# Successive sequence edits in a minibinder against a Talaromyces A/B barrel protein

The target is the stress-response A/B barrel domain-containing protein from Talaromyces.

Target sequence: MSVTHCLFLKFKPDSEVSREVKAKTYLDLLGLKENCRHPDTGKPYMLSIKGGMDNSVEEGGSKGMTHGFVMEFASVEDRNYYIHEDPHHLRLEDQIRAIMEDGVAVDFTPTIFYDWASKDDNGTKINGSKANGKK

Starting minibinder, the first template: GKSIQEIIDELSKEAKEAMKNAENEEELKKALDEAVKQLEKELGEKLSEDAVDKAIKIFLDHVEEYGPKVINSQVLYIVLDLMVLDLQ

Predicted complex (target, then binder):
Amino acid sequence: MSVTHCLFLKFKPDSEVSREVKAKTYLDLLGLKENCRHPDTGKPYMLSIKGGMDNSVEEGGSKGMTHGFVMEFASVEDRNYYIHEDPHHLRLEDQIRAIMEDGVAVDFTPTIFYDWASKDDNGTKINGSKANGKK
Amino acid sequence: GKSIQEIIDELSKEAKEAMKNAENEEELKKALDEAVKQLEKELGEKLSEDAVDKAIKIFLDHVEEYGPKVINSQVLYIVLDLMVLDLQ
Repeated sequence: MSVTHCLFLKFKPDSEVSREVKAKTYLDLLGLKENCRHPDTGKPYMLSIKGGMDNSVEEGGSKGMTHGFVMEFASVEDRNYYIHEDPHHLRLEDQIRAIMEDGVAVDFTPTIFYDWASKDDNGTKINGSKANGKK
Repeated sequence: GKSIQEIIDELSKEAKEAMKNAENEEELKKALDEAVKQLEKELGEKLSEDAVDKAIKIFLDHVEEYGPKVINSQVLYIVLDLMVLDLQ
């Protein structure tokens, strides 16, 4: 199942981190599409990346985040490799953390709005899965 | 006229196309230098040499580190846009 990885960052102001350092980071983020590759095949696995500066018009909607980046992966396995193992991501994560004030990540699989599998934590609730006729 | 953003968008696409046949760093730099000249012409003013040199270095270092396949119009947009931030 595919995964959309959304990363929203509040970069430090130009008075603390130069625009040149931030530009290098934007390029490194966009370069992940080419550089993130399966170690066994050498094939790129990031389907797309988009990014840019916040231009939202809802008052207070950005929560102070300055930039957004949205990445697409074909599978949970590819997203997990990206997050936990890919050296291009791990190095870039350190680079980003050094120049950001705040960040938030939200990951989702398109079309999936309900988490039926994880509700069986310690007290399985059956009102959603048994009561609505789930076989 | 065109906004600065529209000019940079057009020039980033032209620079990408000019780089299509580039075989080395010098040819990449020539394509980017031509885009800078066209940007100055469209803006009607000279850009800071320091801002231009820093942005070109960022681009060339990026290609050197990761290879030419990271070159696209979005990367070039970011590089050209960096050159004009001092004009605000």

Effects on binding are inferred from computed models of each complex and the scores of their interfaces, not from measurement, so whether any of these designs binds is unknown.

1. The first mutant carries four edits to the template, the best design so far: E65R in helix 3, and V79P, L82V and D86N in helix 4. It is far inferior by the score. In the template, E65 pairs with the target's K24, D86 forms a salt bridge with the target's R19, and L82 packs against R19 and A23. The mutant gives no reliable pose, so its new contacts cannot be read. One likely factor is P79, since proline disrupts helices, but the edits are not separated. The template stands.

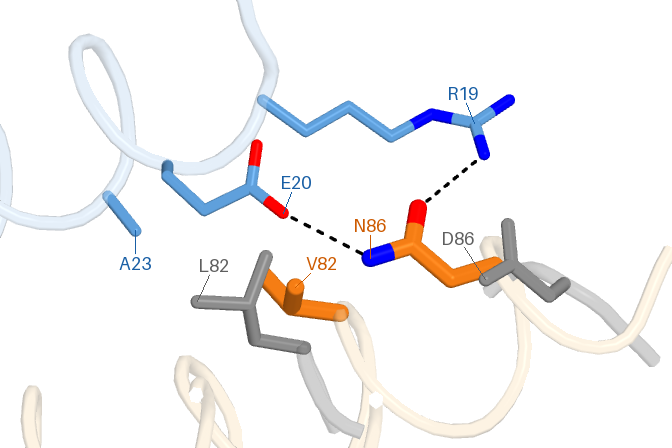
Edits L82V and D86N near the target's R19, E20 and A23, with the old side chains in gray, the new ones in orange and the target's residues in blue. These views use one predicted model apiece and draw its polar contacts as dashes; the description keeps to bonds found in a majority of the models.

2. The second mutant combines I58P in helix 3, K69E in the following loop, and I78L and L82M in helix 4. It is expected to reduce affinity strongly. P58 touches the target's E20, A23 and K24, where I58 met only E20, and L78 adds A23 to Y26 and L27. M82 trades R19 for E20. The binding pose moves, however, and V70 loses E34. A proline within helix 3 may account for part of this; the template is kept.

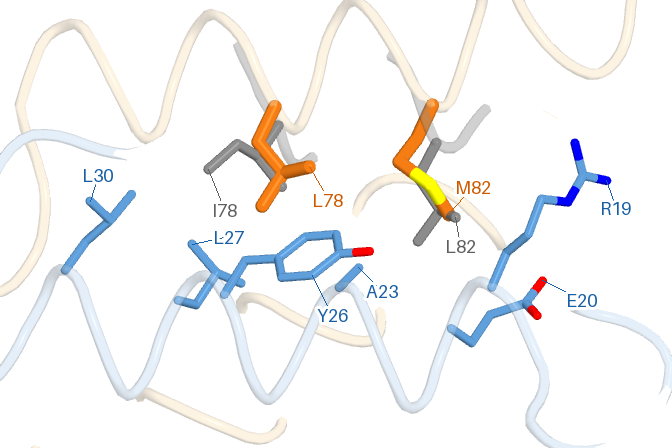
Edits I78L and L82M beside the target's R19, E20, A23, Y26, L27 and L30.

3. K69R in the loop and D86W near the end of helix 4 make up the next mutant, which is far inferior to the template by the score. R69 still packs on the target's E34. W86 gives up the salt bridge to R19 for packing and a hydrogen bond at E20, while K54 and I58 both lose their packing on E20. The probable cost is the lost charge pairing with R19, though the pair of edits is not resolved. Neither is carried forward.

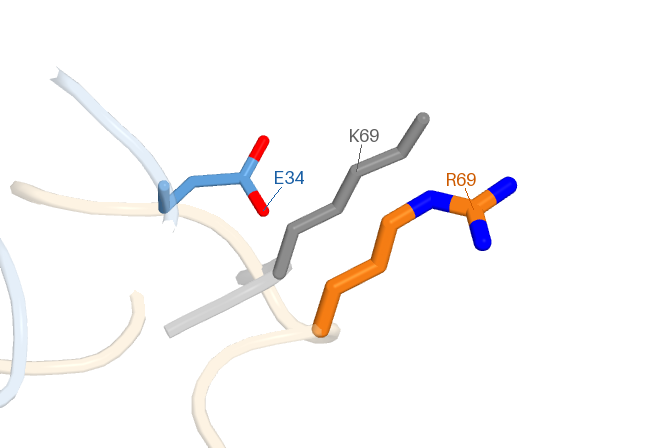
Edit K69R next to the target's E34.

4. A single edit, E65P, is placed in the middle of the helix 3 interface. The mutant is expected to reduce affinity strongly. E65 forms a salt bridge with the target's K24, although it also lies near the like-charged D28. With P65 no dependable pose is obtained. Proline cannot carry the negative charge and tends to break a helix, which plausibly explains the result. E65 stays in the template.

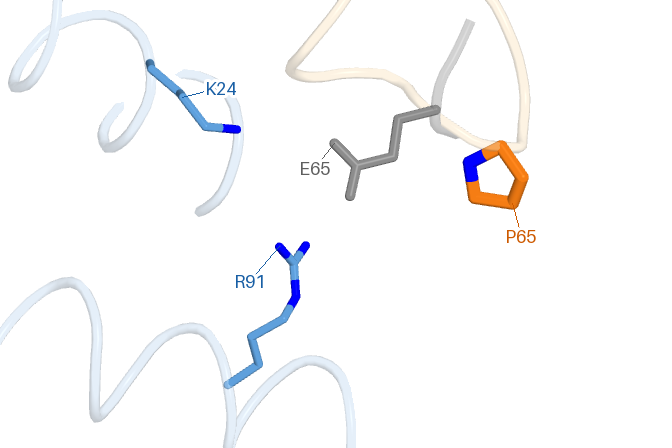
Edit E65P laid onto the earlier design's pose, with the target's K24 and R91.

5. Here K54E, I58R and E65K alter helix 3, and V79I alters helix 4. By the score the mutant is far inferior. E54 no longer makes steady contact with the target, and R58 hardly reaches E20. K65 reverses the earlier pattern, pairing with D28 but facing the like charge of K24. I79 does gain packing on L27, yet D86 loses its salt bridge with R19. Placing an acid at position 54, near the target's acidic E20, is a likely contributor. All four edits are dropped.

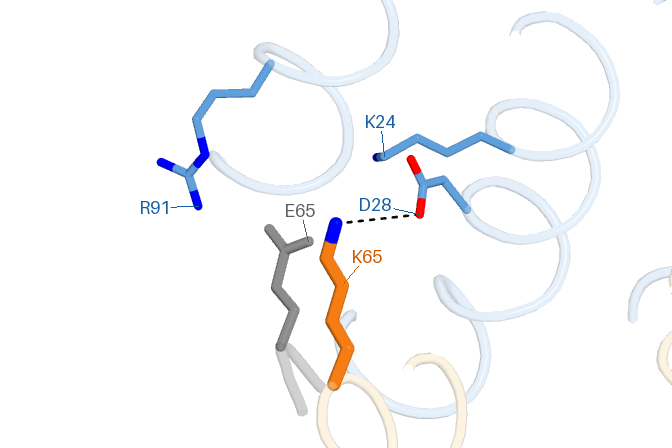
Edit E65K between the target's K24, D28 and R91.

6. The loop edits K69F and V70L are tested together. The mutant is level with the template by the score, so neither edit is adopted. F69 keeps the packing on the target's E34 that K69 had, and L70 extends from E34 to G31. Y66 also comes to pack on G31. The extra contact brings no predicted gain, which suggests that this edge of the interface tolerates apolar side chains without rewarding them.

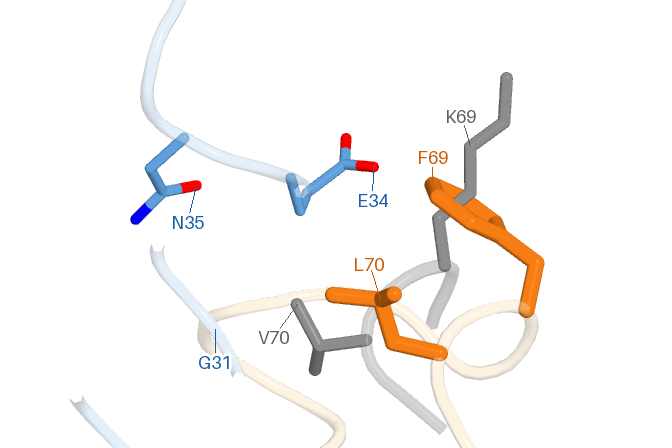
Edits V70L and K69F near the target's G31, E34 and N35.

7. I78V shortens one side chain in helix 4. This mutant is superior by the score, and V78 enters the template. V78 packs on the target's Y26 and L27 just as I78 did. Nearby, V75 gains packing on L30, while E65 loses its salt bridge with K24. The smaller valine may simply fit better here; since the direct contacts are unchanged, that remains a tentative reading.

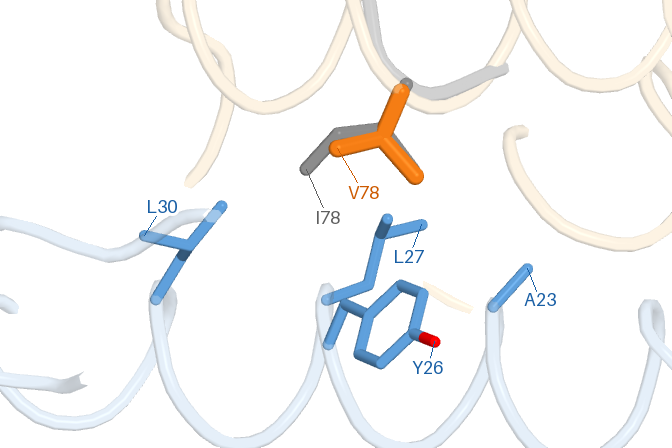
Edit I78V among the target's A23, Y26, L27 and L30.

8. A55F puts a large aromatic ring in helix 3, where alanine has no steady contact with the target. The edit is expected to reduce affinity strongly. F55 packs on the target's E20, and salt bridges appear from K54 to E20 and from E65 to K24; the one listed loss is V75 on L30. The contacts therefore do not explain the drop. Crowding by the much bulkier side chain is a possible cause. A55 is retained.

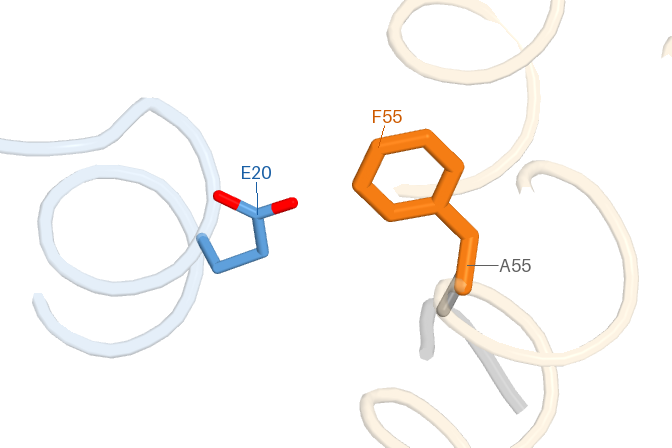
Edit A55F beside the target's E20.

9. L85D exchanges an apolar residue near the end of helix 4 for an acid. The mutant is inferior by the score. L85 packs on the target's R19, and D85 keeps that packing and adds a salt bridge. It also sits close to the target's D14, which has the same charge. That repulsion, with the loss of an apolar side chain, may outweigh the new pairing. L85 remains.

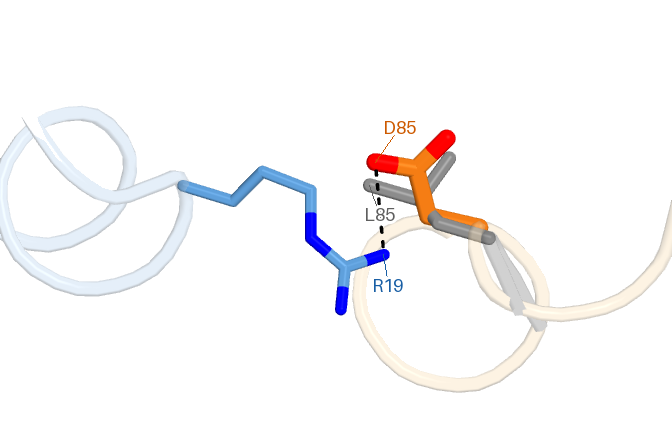
Edit L85D at the target's R19.

10. Y66H replaces one aromatic side chain with another at the end of helix 3. By the score the mutant is equivalent to the template, which is left unchanged. Y66 packs on the target's N35 and hydrogen-bonds to R91. H66 loses R91 but both packs on and hydrogen-bonds to N35. The exchange of one polar contact for another is consistent with the flat result.

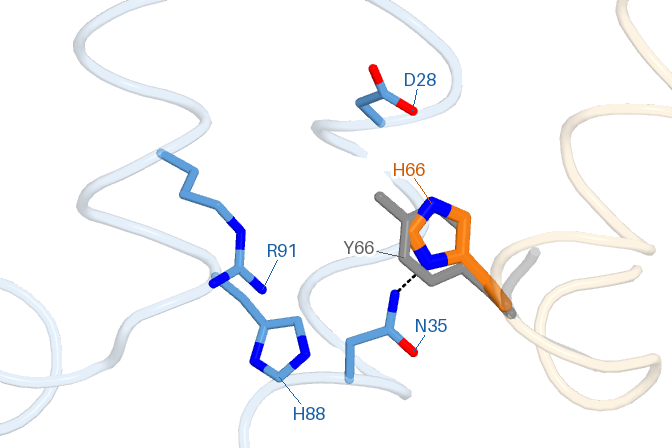
Edit Y66H near the target's D28, N35, H88 and R91.

11. K54H tests a ring in place of a long, flexible chain in helix 3. It is expected to reduce affinity. K54 packs on the target's E20, whereas H54 only grazes it. The shorter reach of histidine probably explains the weaker contact, and K54 is kept.

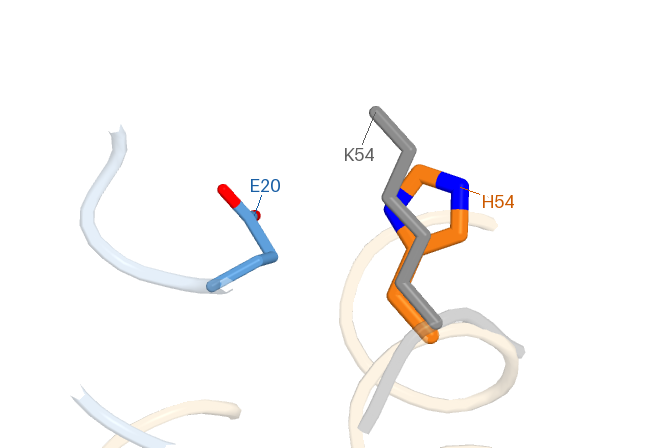
Edit K54H facing the target's E20.

12. Two edits in helix 3, I58L and E65D, are joined with two in helix 4, L85K and D86H. The mutant is far inferior by the score. L58 moves from the target's E20 to A23, K24 and L27, and D65 has no steady contact. K85 packs on R19 and hydrogen-bonds to it through its own backbone, while H86 scarcely touches R19 and loses the salt bridge of D86. A positive lysine beside the positive R19 is unlikely to help, but the edits cannot be ranked. The template is unchanged.

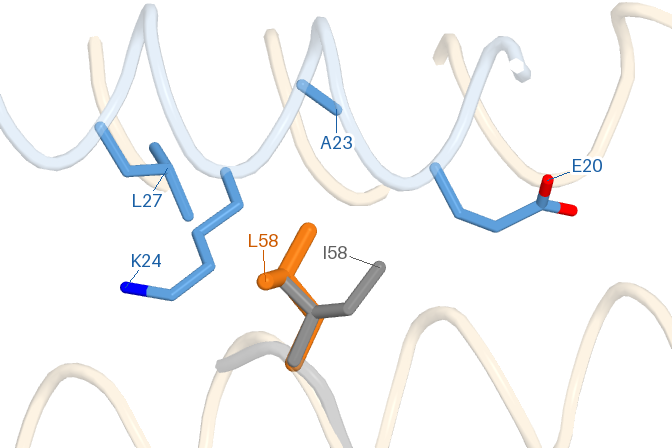
Edit I58L with the target's E20, A23, K24 and L27.

13. K54M, Y66L, V75A and L82F are introduced together. The mutant comes out even with the template, and none of the edits is retained. M54 still packs on the target's E20, and L66 packs on G31 and N35 without the hydrogen bond to R91. A75 makes only slight contact with L27 and L30, whereas F82 packs on E20 and A23 as well as R19. A gain at 82 may offset a loss at 75, but the combination cannot show this.

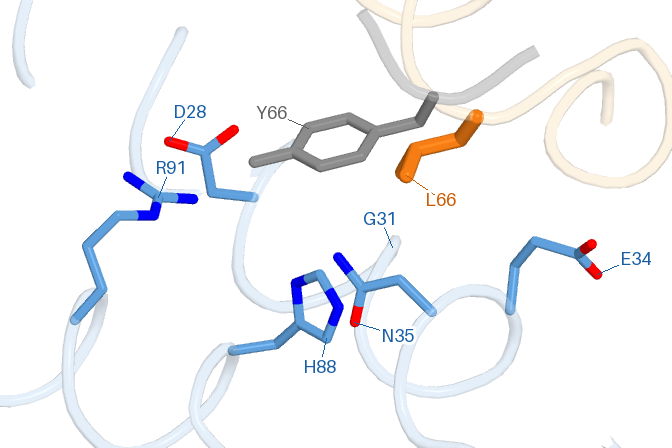
Edit Y66L amid the target's D28, G31, E34, N35, H88 and R91.

14. K69N shortens the loop side chain. The mutant is inferior to the template by the score. Both K69 and N69 pack on the target's E34, so the listed contacts do not account for the loss. Asparagine is smaller and may cover E34 less well. K69 stays.

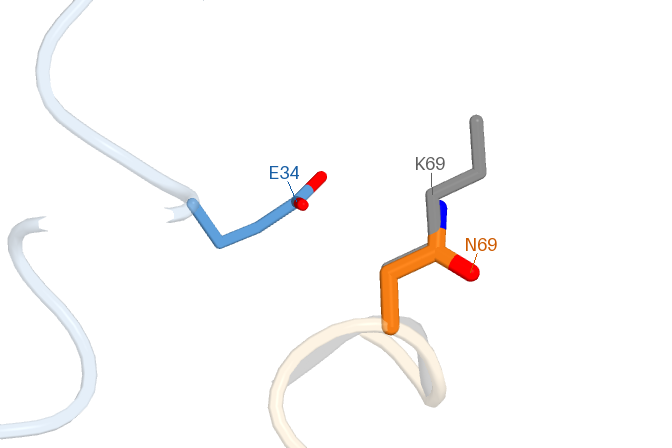
Edit K69N by the target's E34.

15. H62F in helix 3 and L82F in helix 4 each install a phenylalanine. The mutant is expected to enhance affinity, and both edits join the template. H62 packs on the target's L27 and hydrogen-bonds to its backbone; F62 gives up that bond and packs on L27 and G31. F82 spreads from R19 onto E20 and A23. K54 also gains a salt bridge with E20. Larger apolar surfaces are the likely benefit, though the two edits share the credit.

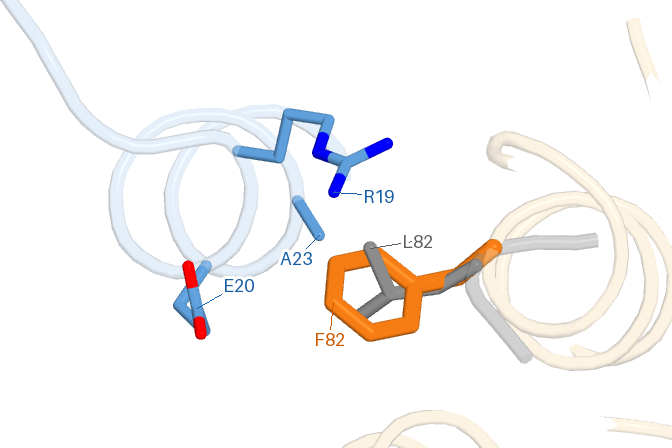
Edit L82F against the target's R19, E20 and A23.

16. K54D and F62L in helix 3 are combined with V75Y and L85M in helix 4. This mutant is expected to reduce affinity strongly. The template has K54 paired with the target's E20, F62 on L27 and G31, V75 on L27 and L30, and L85 on R19. No trustworthy pose emerges for the mutant, so the new contacts are unknown. Replacing lysine with an acid opposite E20 is one plausible fault among four edits. The template is retained.

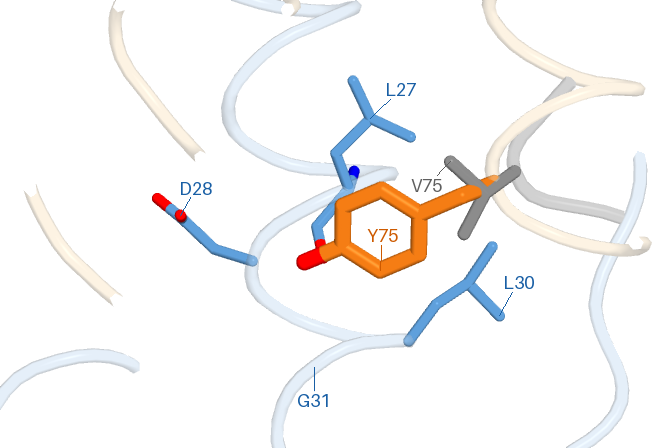
Edit V75Y near the target's L27, D28, L30 and G31.

17. L47I lies in a loop away from the interface. By the score it is inferior. Neither L47 nor I47 makes steady contact with the target, so the contacts offer no explanation. An effect on the binder's own packing is possible but not shown. L47 is kept.

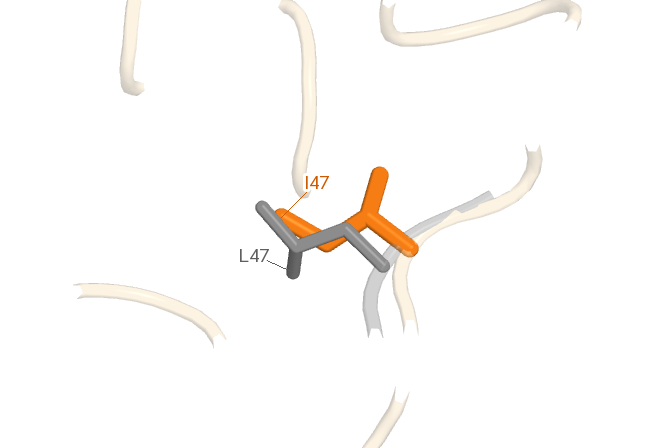
Edit L47I, with no target residue close enough to be drawn.

18. E25L in helix 2, I58V and Y66H in helix 3, and Q74D in helix 4 form one mutant. It is superior by the score, and all four edits pass into the template. V58 packs on the target's A23 and K24 in addition to E20. H66 hydrogen-bonds to D28 and N35, while F62 gains K24 and D28. D74 loses the side-chain hydrogen bonds to the backbone of I49 and G51, and residue 25 touches nothing on the target. Broader packing around V58 and F62 may underlie the gain, but no single edit can claim it.

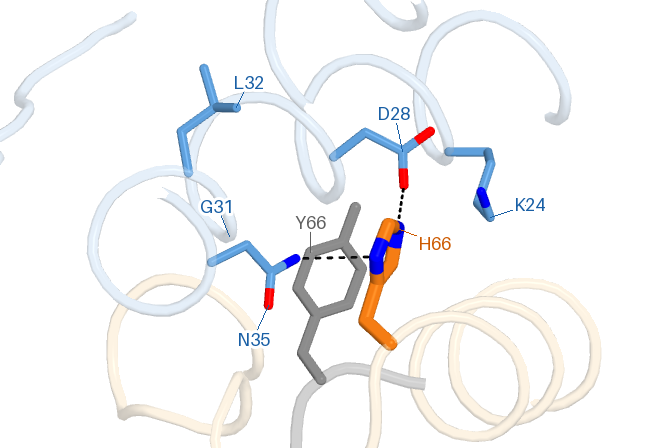
Edit Y66H with the target's K24, D28, G31, L32 and N35.

19. F62Y adds one hydroxyl group to the ring in helix 3. The mutant is expected to reduce affinity. Y62 preserves the packing on the target's K24, L27, D28 and G31 and gains side-chain hydrogen bonds to the backbone of L27 and G31. Meanwhile V78 loses Y26 and V79 loses L27. The polar group may suit this largely apolar contact less well, despite its new bonds. F62 remains.

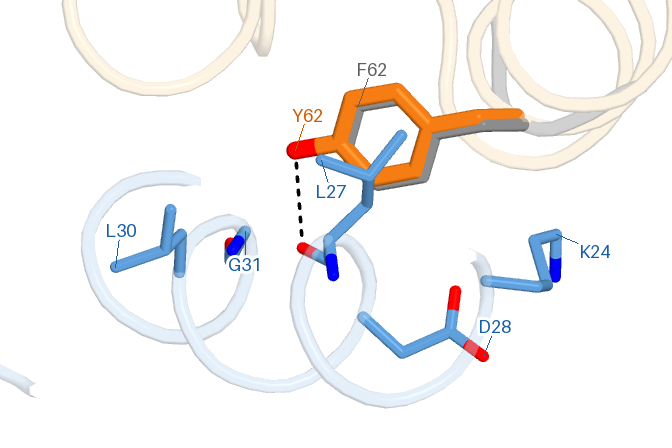
Edit F62Y among the target's K24, L27, D28, L30 and G31.

The best design is therefore the mutant from paragraph 18, which carries E25L, I58V, H62F, Y66H, Q74D, I78V and L82F. It is far superior to the starting design by the score.

Final sequence: GKSIQEIIDELSKEAKEAMKNAENLEELKKALDEAVKQLEKELGEKLSEDAVDKAIKVFLDFVEEHGPKVINSDVLYVVLDFMVLDLQ

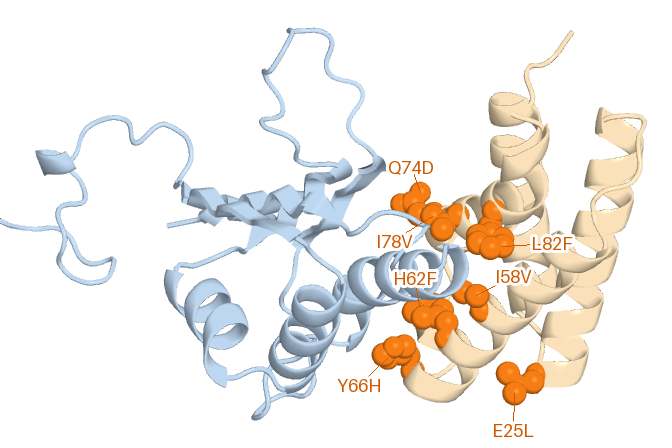
The whole final complex, with the target in pale blue, the binder in pale orange and the side chains that differ from the start as orange spheres.

**What this target wants from a binder**

The predictions favor an apolar core bordered by matched charges. At its center, position 62 calls for phenylalanine against the target's L27 and G31; tyrosine is predicted to be weaker. Valine suits position 78, facing Y26 and L27, and is the clearest single gain. V75 and V79 support the same patch. Phenylalanine at 82 covers R19, E20 and A23, although its benefit is never isolated. Valine at 58 also belongs to a favorable combination, without separate proof.

Around this core, position 54 needs a long side chain that reaches E20. Lysine can also pair with it, histidine falls short, and acids appear only in poor combinations. L85 is preferred to aspartate beside R19, and D86 supplies the matching negative charge; its replacements all fare badly, but always alongside other edits. E65 can pair with K24, yet that salt bridge is absent from one improved mutant, so it seems helpful rather than essential. Position 66 accepts tyrosine or histidine. At 69, lysine is favored over asparagine.

Proline is best avoided within helices 3 and 4, most clearly at 65. So is bulk at position 55. The L47I result is a reminder that residues without target contacts can matter too, and the A55F and F62Y results show that added contacts alone do not ensure a better predicted binder.